Biochemist: The target is a rubrerythrin diiron-binding domain-containing protein from Clostridia.

Its sequence, possibly just one domain, is: MATNPLRVPYPGYPSVNYKYYPTYMFVPEYAFPEALSLIVQSVRGEREDELFYNFMLTIAPPDQKQIIAAIRDDEIKHNKMLREIYWEIRGQEIPTTQEALFEQPRNYCEGISRALFGELSAVERYRKILFGFSFLPYRNMITEIYTDELKHASKWNYLFALNCR

The starting minibinder, 69 residues long, is: MTLEEATQIVIEAIRIYRDAPPNDEEAKAQVRALIQRLRDFRDASDDPATRQDLEDYILFAQQEIARND

A model of the two together, with the target as the first chain:
């Protein structure tokens, strides 16, 4: 589905106007309250992610650590962006998750696979969040986040190819 | 009005409703007035992209009013 089927500029917009995709289908696929719930879900994994990245950085080959650190840094930025949206809308902090639930990967390759599929799942979740917002500044923030998750999935897949096949 | 000013109007509408008790008629009236300012700006704009952005801003601000069950 095209991300901007209804943005038909005046002369020069080349694409067909997706008139058979009314605003309801493009905009309200997920209700606004569900978008906020998904934001909370996304942030709640923050502490587990921190423990995961610290472990992976400990065991990763030295020449691969910078790839993993860059992914970690992006995820920290994304969590701050999501918390900012939530604060602006609700005036509340999202509660910090209980510490107890980090399950260490058995080895580097299991960690890479876990991260890869986690990134792919996150792409789908962020797309649902995006469809819940019609306010362009928030849509721009979510678009940055979910396209970064695709970038991260590619990086984890690259690390898998280097180490696990 | 600029699109940046319109952005601040949406943010203000969010804050009013966020900070008000449920079903506060004064807050609803304030937010409706802010939405009307967005409609006036939309109606004054000749640029289709700006008009669409303002339609989207209006929709979002209206969702904040309607979130009371």
């Amino acid at each position: 589905m095209a991300t901007n089927p209804l943005r038909v500029p005046y002369p020069g917009y080349p694409s067909v106007n997706y008139k058979y995709y009314p605003t309801y289908m493009f905009v309200p696929e997920y209700a606004f309250p569900e978008a906020l719930s998904l934001i909370v879900q996304s942030v709640r994994g923050e502490r587990e992610d921190e423990l995961f990245y610290n472990f992976m950085l400990t065991i990763a080959p030295p020449d691969q650590k910078q790839i993993i650190a860059a992914i970690r840094d992006d995820e920290i930025k994304h969590n701050k962006m999501l918390r900012e949206i939530y604060w602006e809308i609700r005036g509340q902090e999202i509660p910090t998750t209980q510490e107890a639930l980090f399950e260490q990967p058995r080895n580097y390759c299991e960690g890479i696979s876990r991260a890869l599929f986690g990134e792919l799942s996150a792409v789908e979740r962020y797309r649902k969040i995006l469809f819940g917002f019609s306010f362009l500044p928030y849509r721009n923030m979510i678009t940055e986040i979910y396209t970064d998750e695709l970038k991260h999935a590619s990086k984890w897949n690259y690390l898998f190819a280097l180490n696990c096949r | 009005m600029t699109l940046e000013e319109a952005t601040q109007i949406v943010i203000e509408a969010i804050r009013i409703y966020r900070d008000a008790p449920p079903n506060d008629e004064e807050a609803k009236a304030q937010v409706r007035a802010l939405i009307q300012r967005l409609r006036d700006f939309r109606d004054a704009s000749d640029d289709p992209a700006t008009r669409q952005d303002l339609e989207d801003y209006i929709l979002f601000a209206q969702q904040e009013i309607a979130r009371n069950d």

Where does it sit?

Structural biologist: Across the target's F32, the helix end from W87 to G91, and the stretch from F133 to Y138. Binder helices 1 and 3 gather around target F135, a loop residue. Every structure and binding outcome here is a computational estimate, and none has been measured.

Biochemist: Binder R18, on helix 1, hydrogen-bonds to the backbone of target W87 and E88 and rests against I89, R90 and G91. With R18H, which way would predicted binding move?

Structural biologist: Downward, most likely, and no reliable pose emerges. Histidine is probably too short to replace arginine at that helix end. The starting design remains the parent, the best so far, on which the next variant is built.

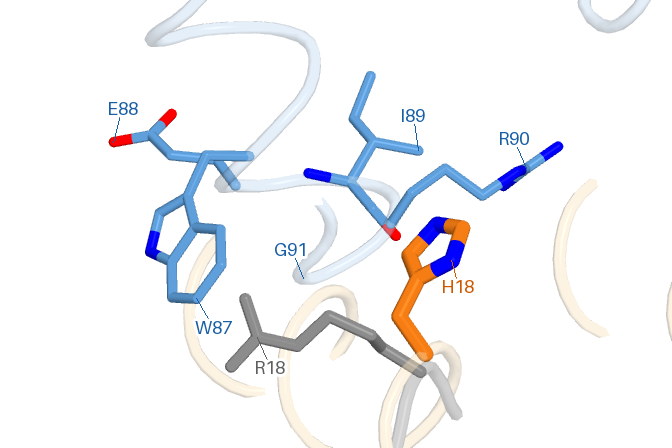
R18H is overlaid on the parent's pose near target W87 to G91, with the old side chain gray, the new one orange and target residues blue. Each close-up shows one of several predicted models, with close polar atoms joined by dashes; some don't hold up in repeat predictions, and the text doesn't count them.

Biochemist: On binder helix 3, D56 and F60 both make backbone hydrogen bonds to target S134, and F60 nestles among target F32, F133, F135 and Y138. Could D56N+F60D cost some grip?

Structural biologist: Yes, the predicted grip loosens, and the placement becomes uncertain. I suspect the charge introduced among aromatic rings, though the two mutations aren't separated.

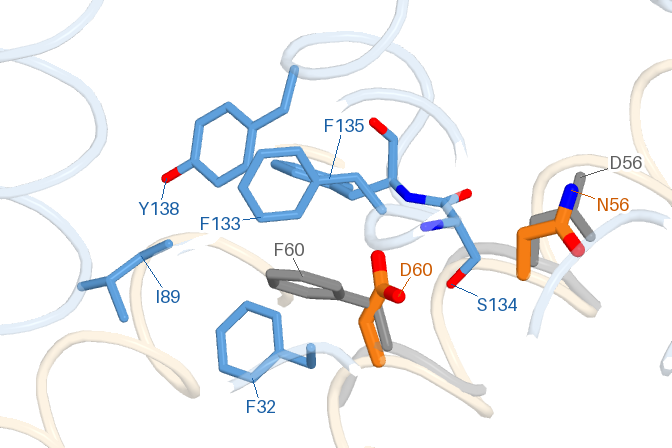
D56N+F60D is overlaid on the parent's pose near target F32, S134, F135 and Y138.

Biochemist: Binder I11, on helix 1, touches target F135. Would you estimate that I11R improves, impairs or maintains binding?

Structural biologist: It is predicted to improve it greatly. Arginine keeps that contact and adds a salt bridge to target E88, plausibly because its long stem suits the ring while its tip reaches the acid. Binder I14 also gains packing against target F135, and binder R18 against E88, while binder E64 eases off target F32. This becomes the parent.

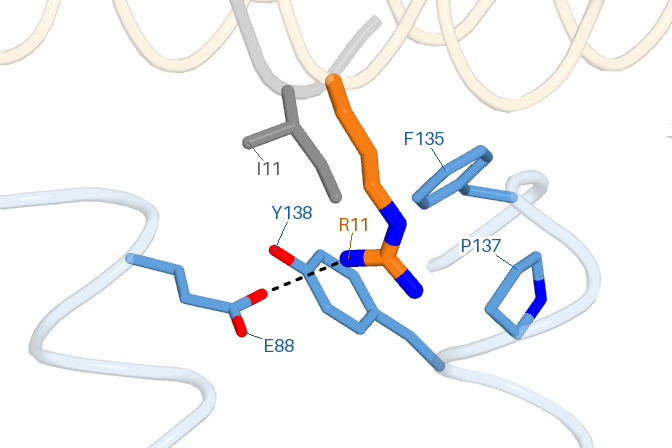
I11R is shown with target E88, F135, P137 and Y138.

Biochemist: On helix 3, binder E64 now only grazes target F32 and I89. Binder R67 hydrogen-bonds to the I89 backbone and lies against target R90, another positive charge. Is E64L+R67L worth synthesizing, judging by predicted affinity?

Structural biologist: Yes, the predicted gain is large. Binder L64 still only grazes the target, but L67 meets target F32, and binder Y17 reaches target I89. Relieving repulsion and adding nonpolar contact may outweigh the lost hydrogen bond, though neither mutation can take sole credit. Both carry forward.

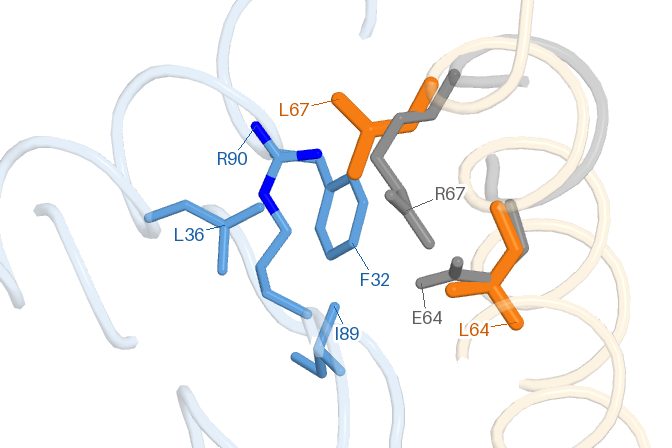
E64L+R67L is shown with target F32, L36, I89 and R90.

Biochemist: Binder V10, on helix 1, leans on target F135. What do you predict V10W does to complex formation?

Structural biologist: It is expected to be strongly disfavoured. No dependable pose appears, perhaps because tryptophan cannot fit the space valine fills.

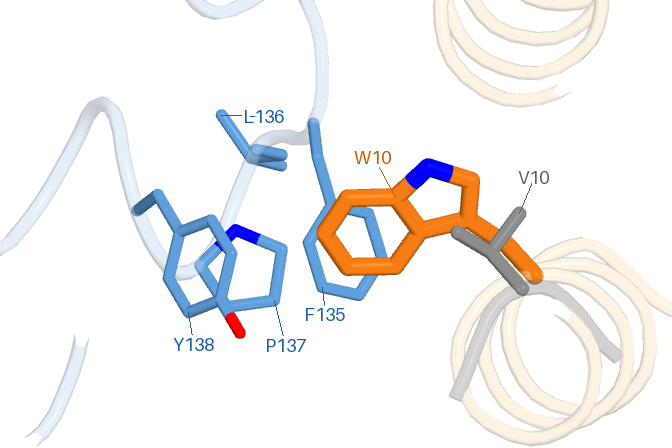
V10W is overlaid on the parent's pose near target F135 to Y138.

Biochemist: Back to binder F60, amid the target's aromatic rings. Does binding rise after F60W?

Structural biologist: No, it is predicted to fall. Tryptophan touches the same aromatic residues, plus target I89 and S134, and hydrogen-bonds to the G132 backbone, but the backbone bond to S134 is gone. The larger ring may sit less comfortably despite touching more.

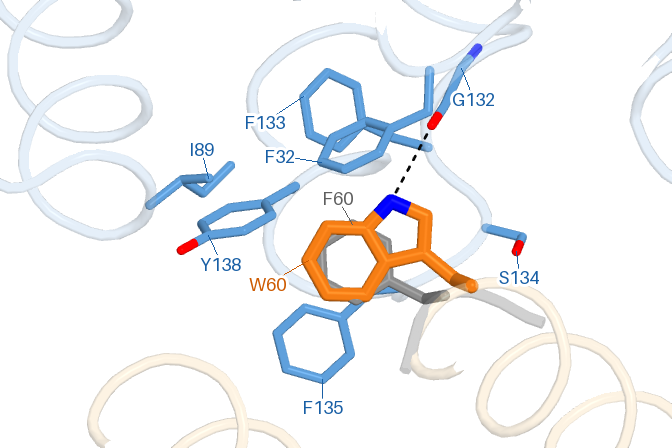
F60W is shown with target F32, I89, G132 to F135, and Y138.

Biochemist: Binder D53, on helix 3, has no consistent target contact, whereas V10 has target F135. If the parent acquires V10F+D53W, where does computed binding go?

Structural biologist: Sharply downward, most likely, with no trustworthy pose. Crowding at position 10 would agree with V10W, but D53W may contribute.

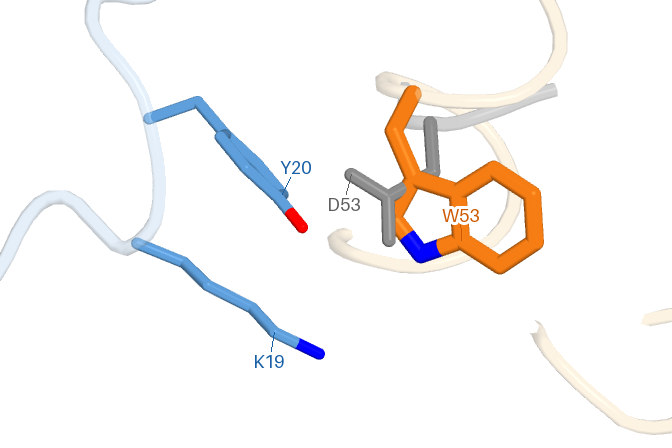
D53W, from V10F+D53W, is overlaid on the parent's pose near target K19 and Y20.

Biochemist: Binder L67 rests on target F32. Could L67S weaken the hold?

Structural biologist: Yes, the modelled hold loosens greatly, and the binder has no clear placement. Small, polar serine presumably cannot cover that ring as leucine does.

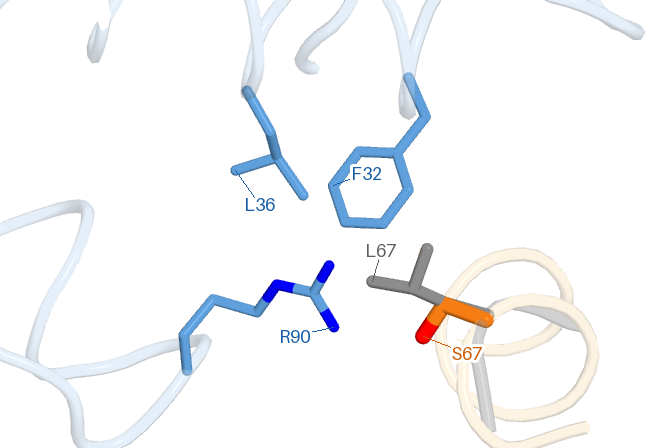
L67S is overlaid on the parent's pose near target F32, L36 and R90.

Biochemist: Binder Q63, on helix 3, also touches target F32, while binder V10 touches target F135. Does V10W+Q63L improve, impair or maintain binding?

Structural biologist: It is expected to impair it severely, leaving no reliable contacts to read. V10W alone already fares badly, so this says little about Q63L.

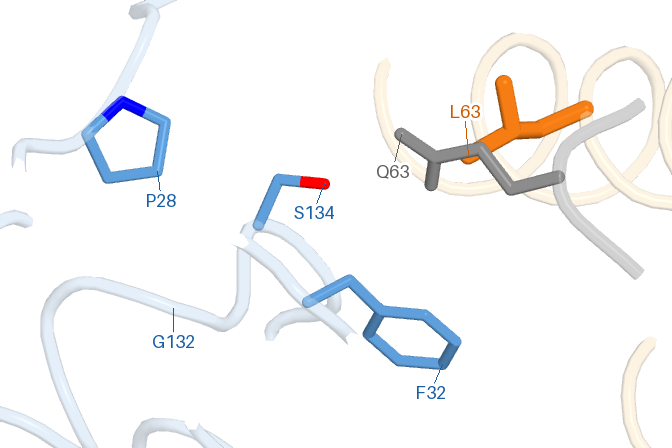
Q63L, from V10W+Q63L, is shown with target P28, F32, G132 and S134.

Biochemist: At that same valine beside target F135, does the expected affinity make V10L worth synthesizing?

Structural biologist: No, it is predicted to bind worse. Leucine still touches F135, while binder L67 gains target L36 and binder Y17 loses target I89. Together with the aromatic replacements, this suggests little room beyond valine.

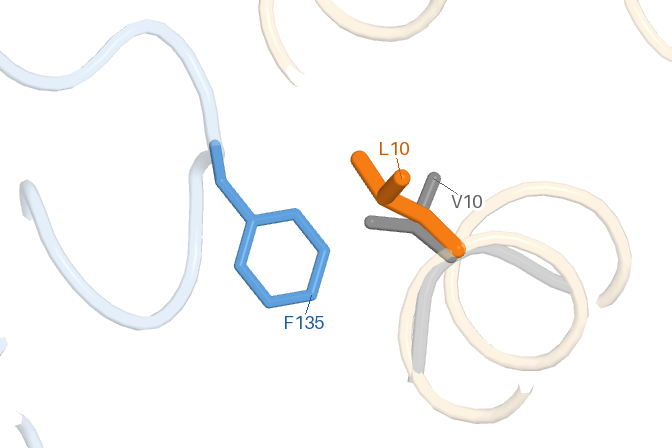
V10L is shown beside target F135, with the parent overlaid on the variant's pose.

Biochemist: In the current parent, binder R18 lies along target W87, E88, I89 and G91. What is your prediction for complex formation with R18Y?

Structural biologist: It is predicted to be heavily disfavoured. Tyrosine keeps only G91 and the binder shifts, with its F60 meeting target I89 and its Y17 leaving it. A rigid ring apparently cannot follow the surface as arginine does.

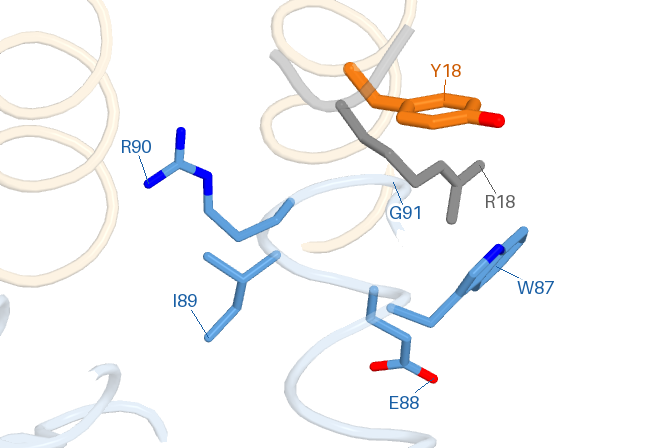
R18Y is shown with target W87 to G91.

Biochemist: With that same arginine at the target's helix end, does binding rise after R18D?

Structural biologist: No, computed binding falls steeply, and the pose is unresolved. Aspartate is short, and its negative charge probably suits neither target E88 nor the nearby backbone carbonyls.

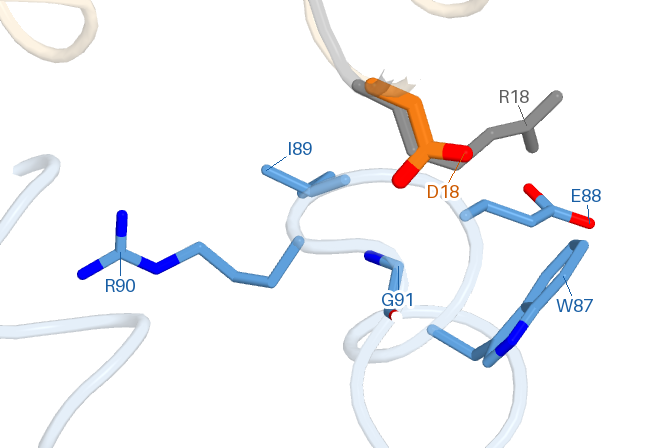
R18D is overlaid on the parent's pose near target W87 to G91.

Biochemist: Binder L59, on helix 3, just brushes target S134. Which way would L59H move modelled binding?

Structural biologist: Probably nowhere. Histidine brushes S134 just as lightly, so the position seems peripheral. The parent stays.

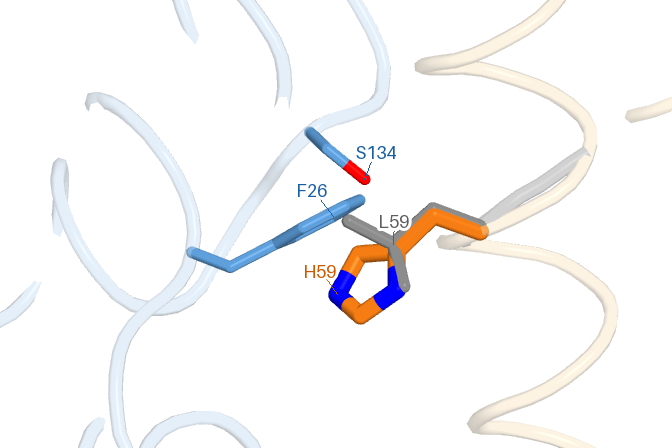
L59H is shown near target F26 and S134, with the parent overlaid on the variant's pose.

Biochemist: Binder R18 covers the target's helix end, and binder F60 its aromatic cluster. Could R18T+F60Q cost some grip?

Structural biologist: Yes, the expected grip is far looser, with no convincing pose. Threonine lacks arginine's reach and glutamine lacks a ring, so either or both could be responsible.

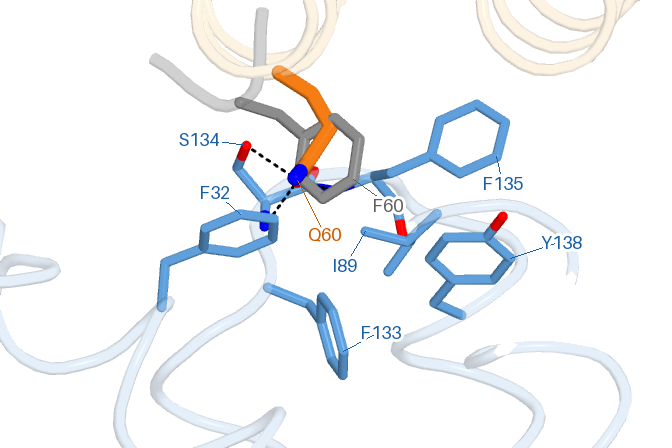
F60Q, from R18T+F60Q, is shown with target F32, F133, F135 and Y138.

Biochemist: And F60V alone, in that cluster: is predicted binding improved, impaired or maintained?

Structural biologist: Likely much impaired. Valine touches only target S134 and F135. The binder shifts, its D56 losing both packing and hydrogen bond to target S134, and its Y17 losing target I89. Valine seems too small to span the cluster.

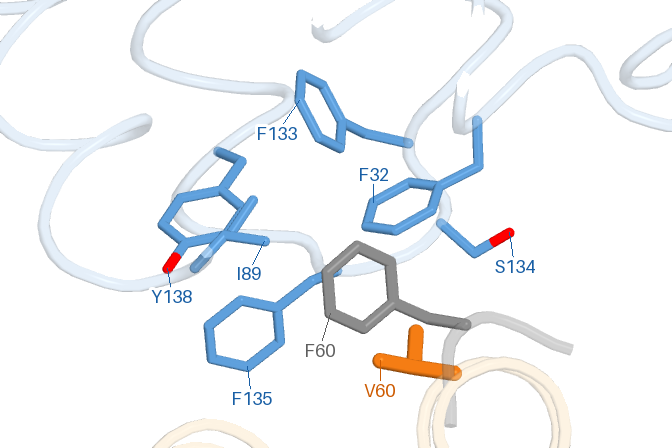
F60V is shown with target F32, F133, S134, F135 and Y138.

Biochemist: Binder F41, on helix 2, makes no lasting contact with the target. Going by computed affinity, is F41A worth synthesizing?

Structural biologist: Yes, it is predicted to bind better, and it is kept. Alanine has no regular target contact either. Binder L67 gains target L36 and binder Y17 loses target I89, but the same exchange accompanies V10L, so the contacts don't explain the gain.

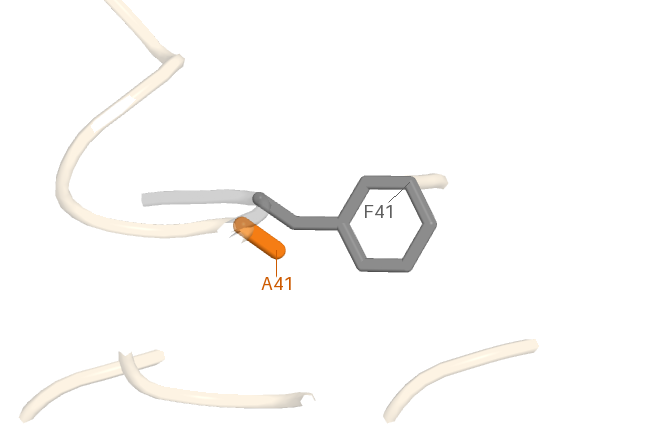
F41A is shown with no target residue close enough to draw.

Biochemist: Which design comes out best overall?

Structural biologist: I11R+F41A+E64L+R67L, with a confidently modelled interface and far better predicted binding than the start.

Its sequence is: MTLEEATQIVREAIRIYRDAPPNDEEAKAQVRALIQRLRDARDASDDPATRQDLEDYILFAQQLIALND

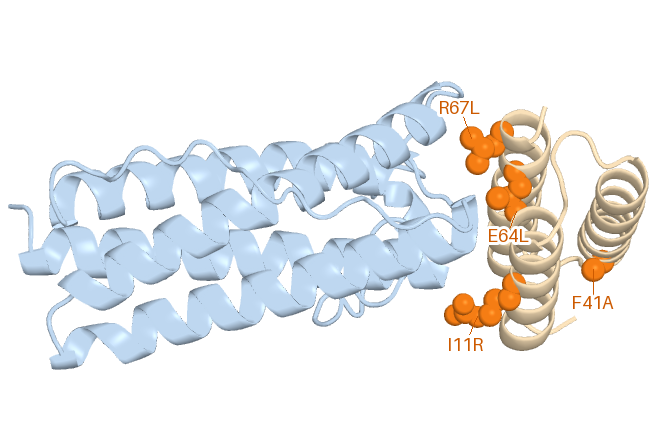
The whole final complex shows the target in pale blue, the binder in pale orange and side chains differing from the start as orange spheres.

Biochemist: So what does this target want from a binder?

Structural biologist: The predictions favour a snug enclosure of target F135 by binder T7, V10, R11, I14, Y57 and F60. On helix 1, they prefer compact valine at 10 and long, flexible arginines at 11 and 18. In the final model, binder R11 lies against target F135 and P137 without its salt bridge to E88, so that bridge may not be the whole reason it helps.

On helix 3, they favour phenylalanine at 60 for the aromatic cluster, with binder D56 and F60 keeping their backbone hydrogen bonds to target S134. They also favour leucine at 67, against target F32, L36 and R90. Leucine at 64 comes along with it, its own contribution unknown, and alanine at 41 is preferred for no evident reason.

They argue against extra bulk at 10, shorter, acidic or ring-bearing replacements at 18, a smaller or larger side chain at 60, and serine at 67.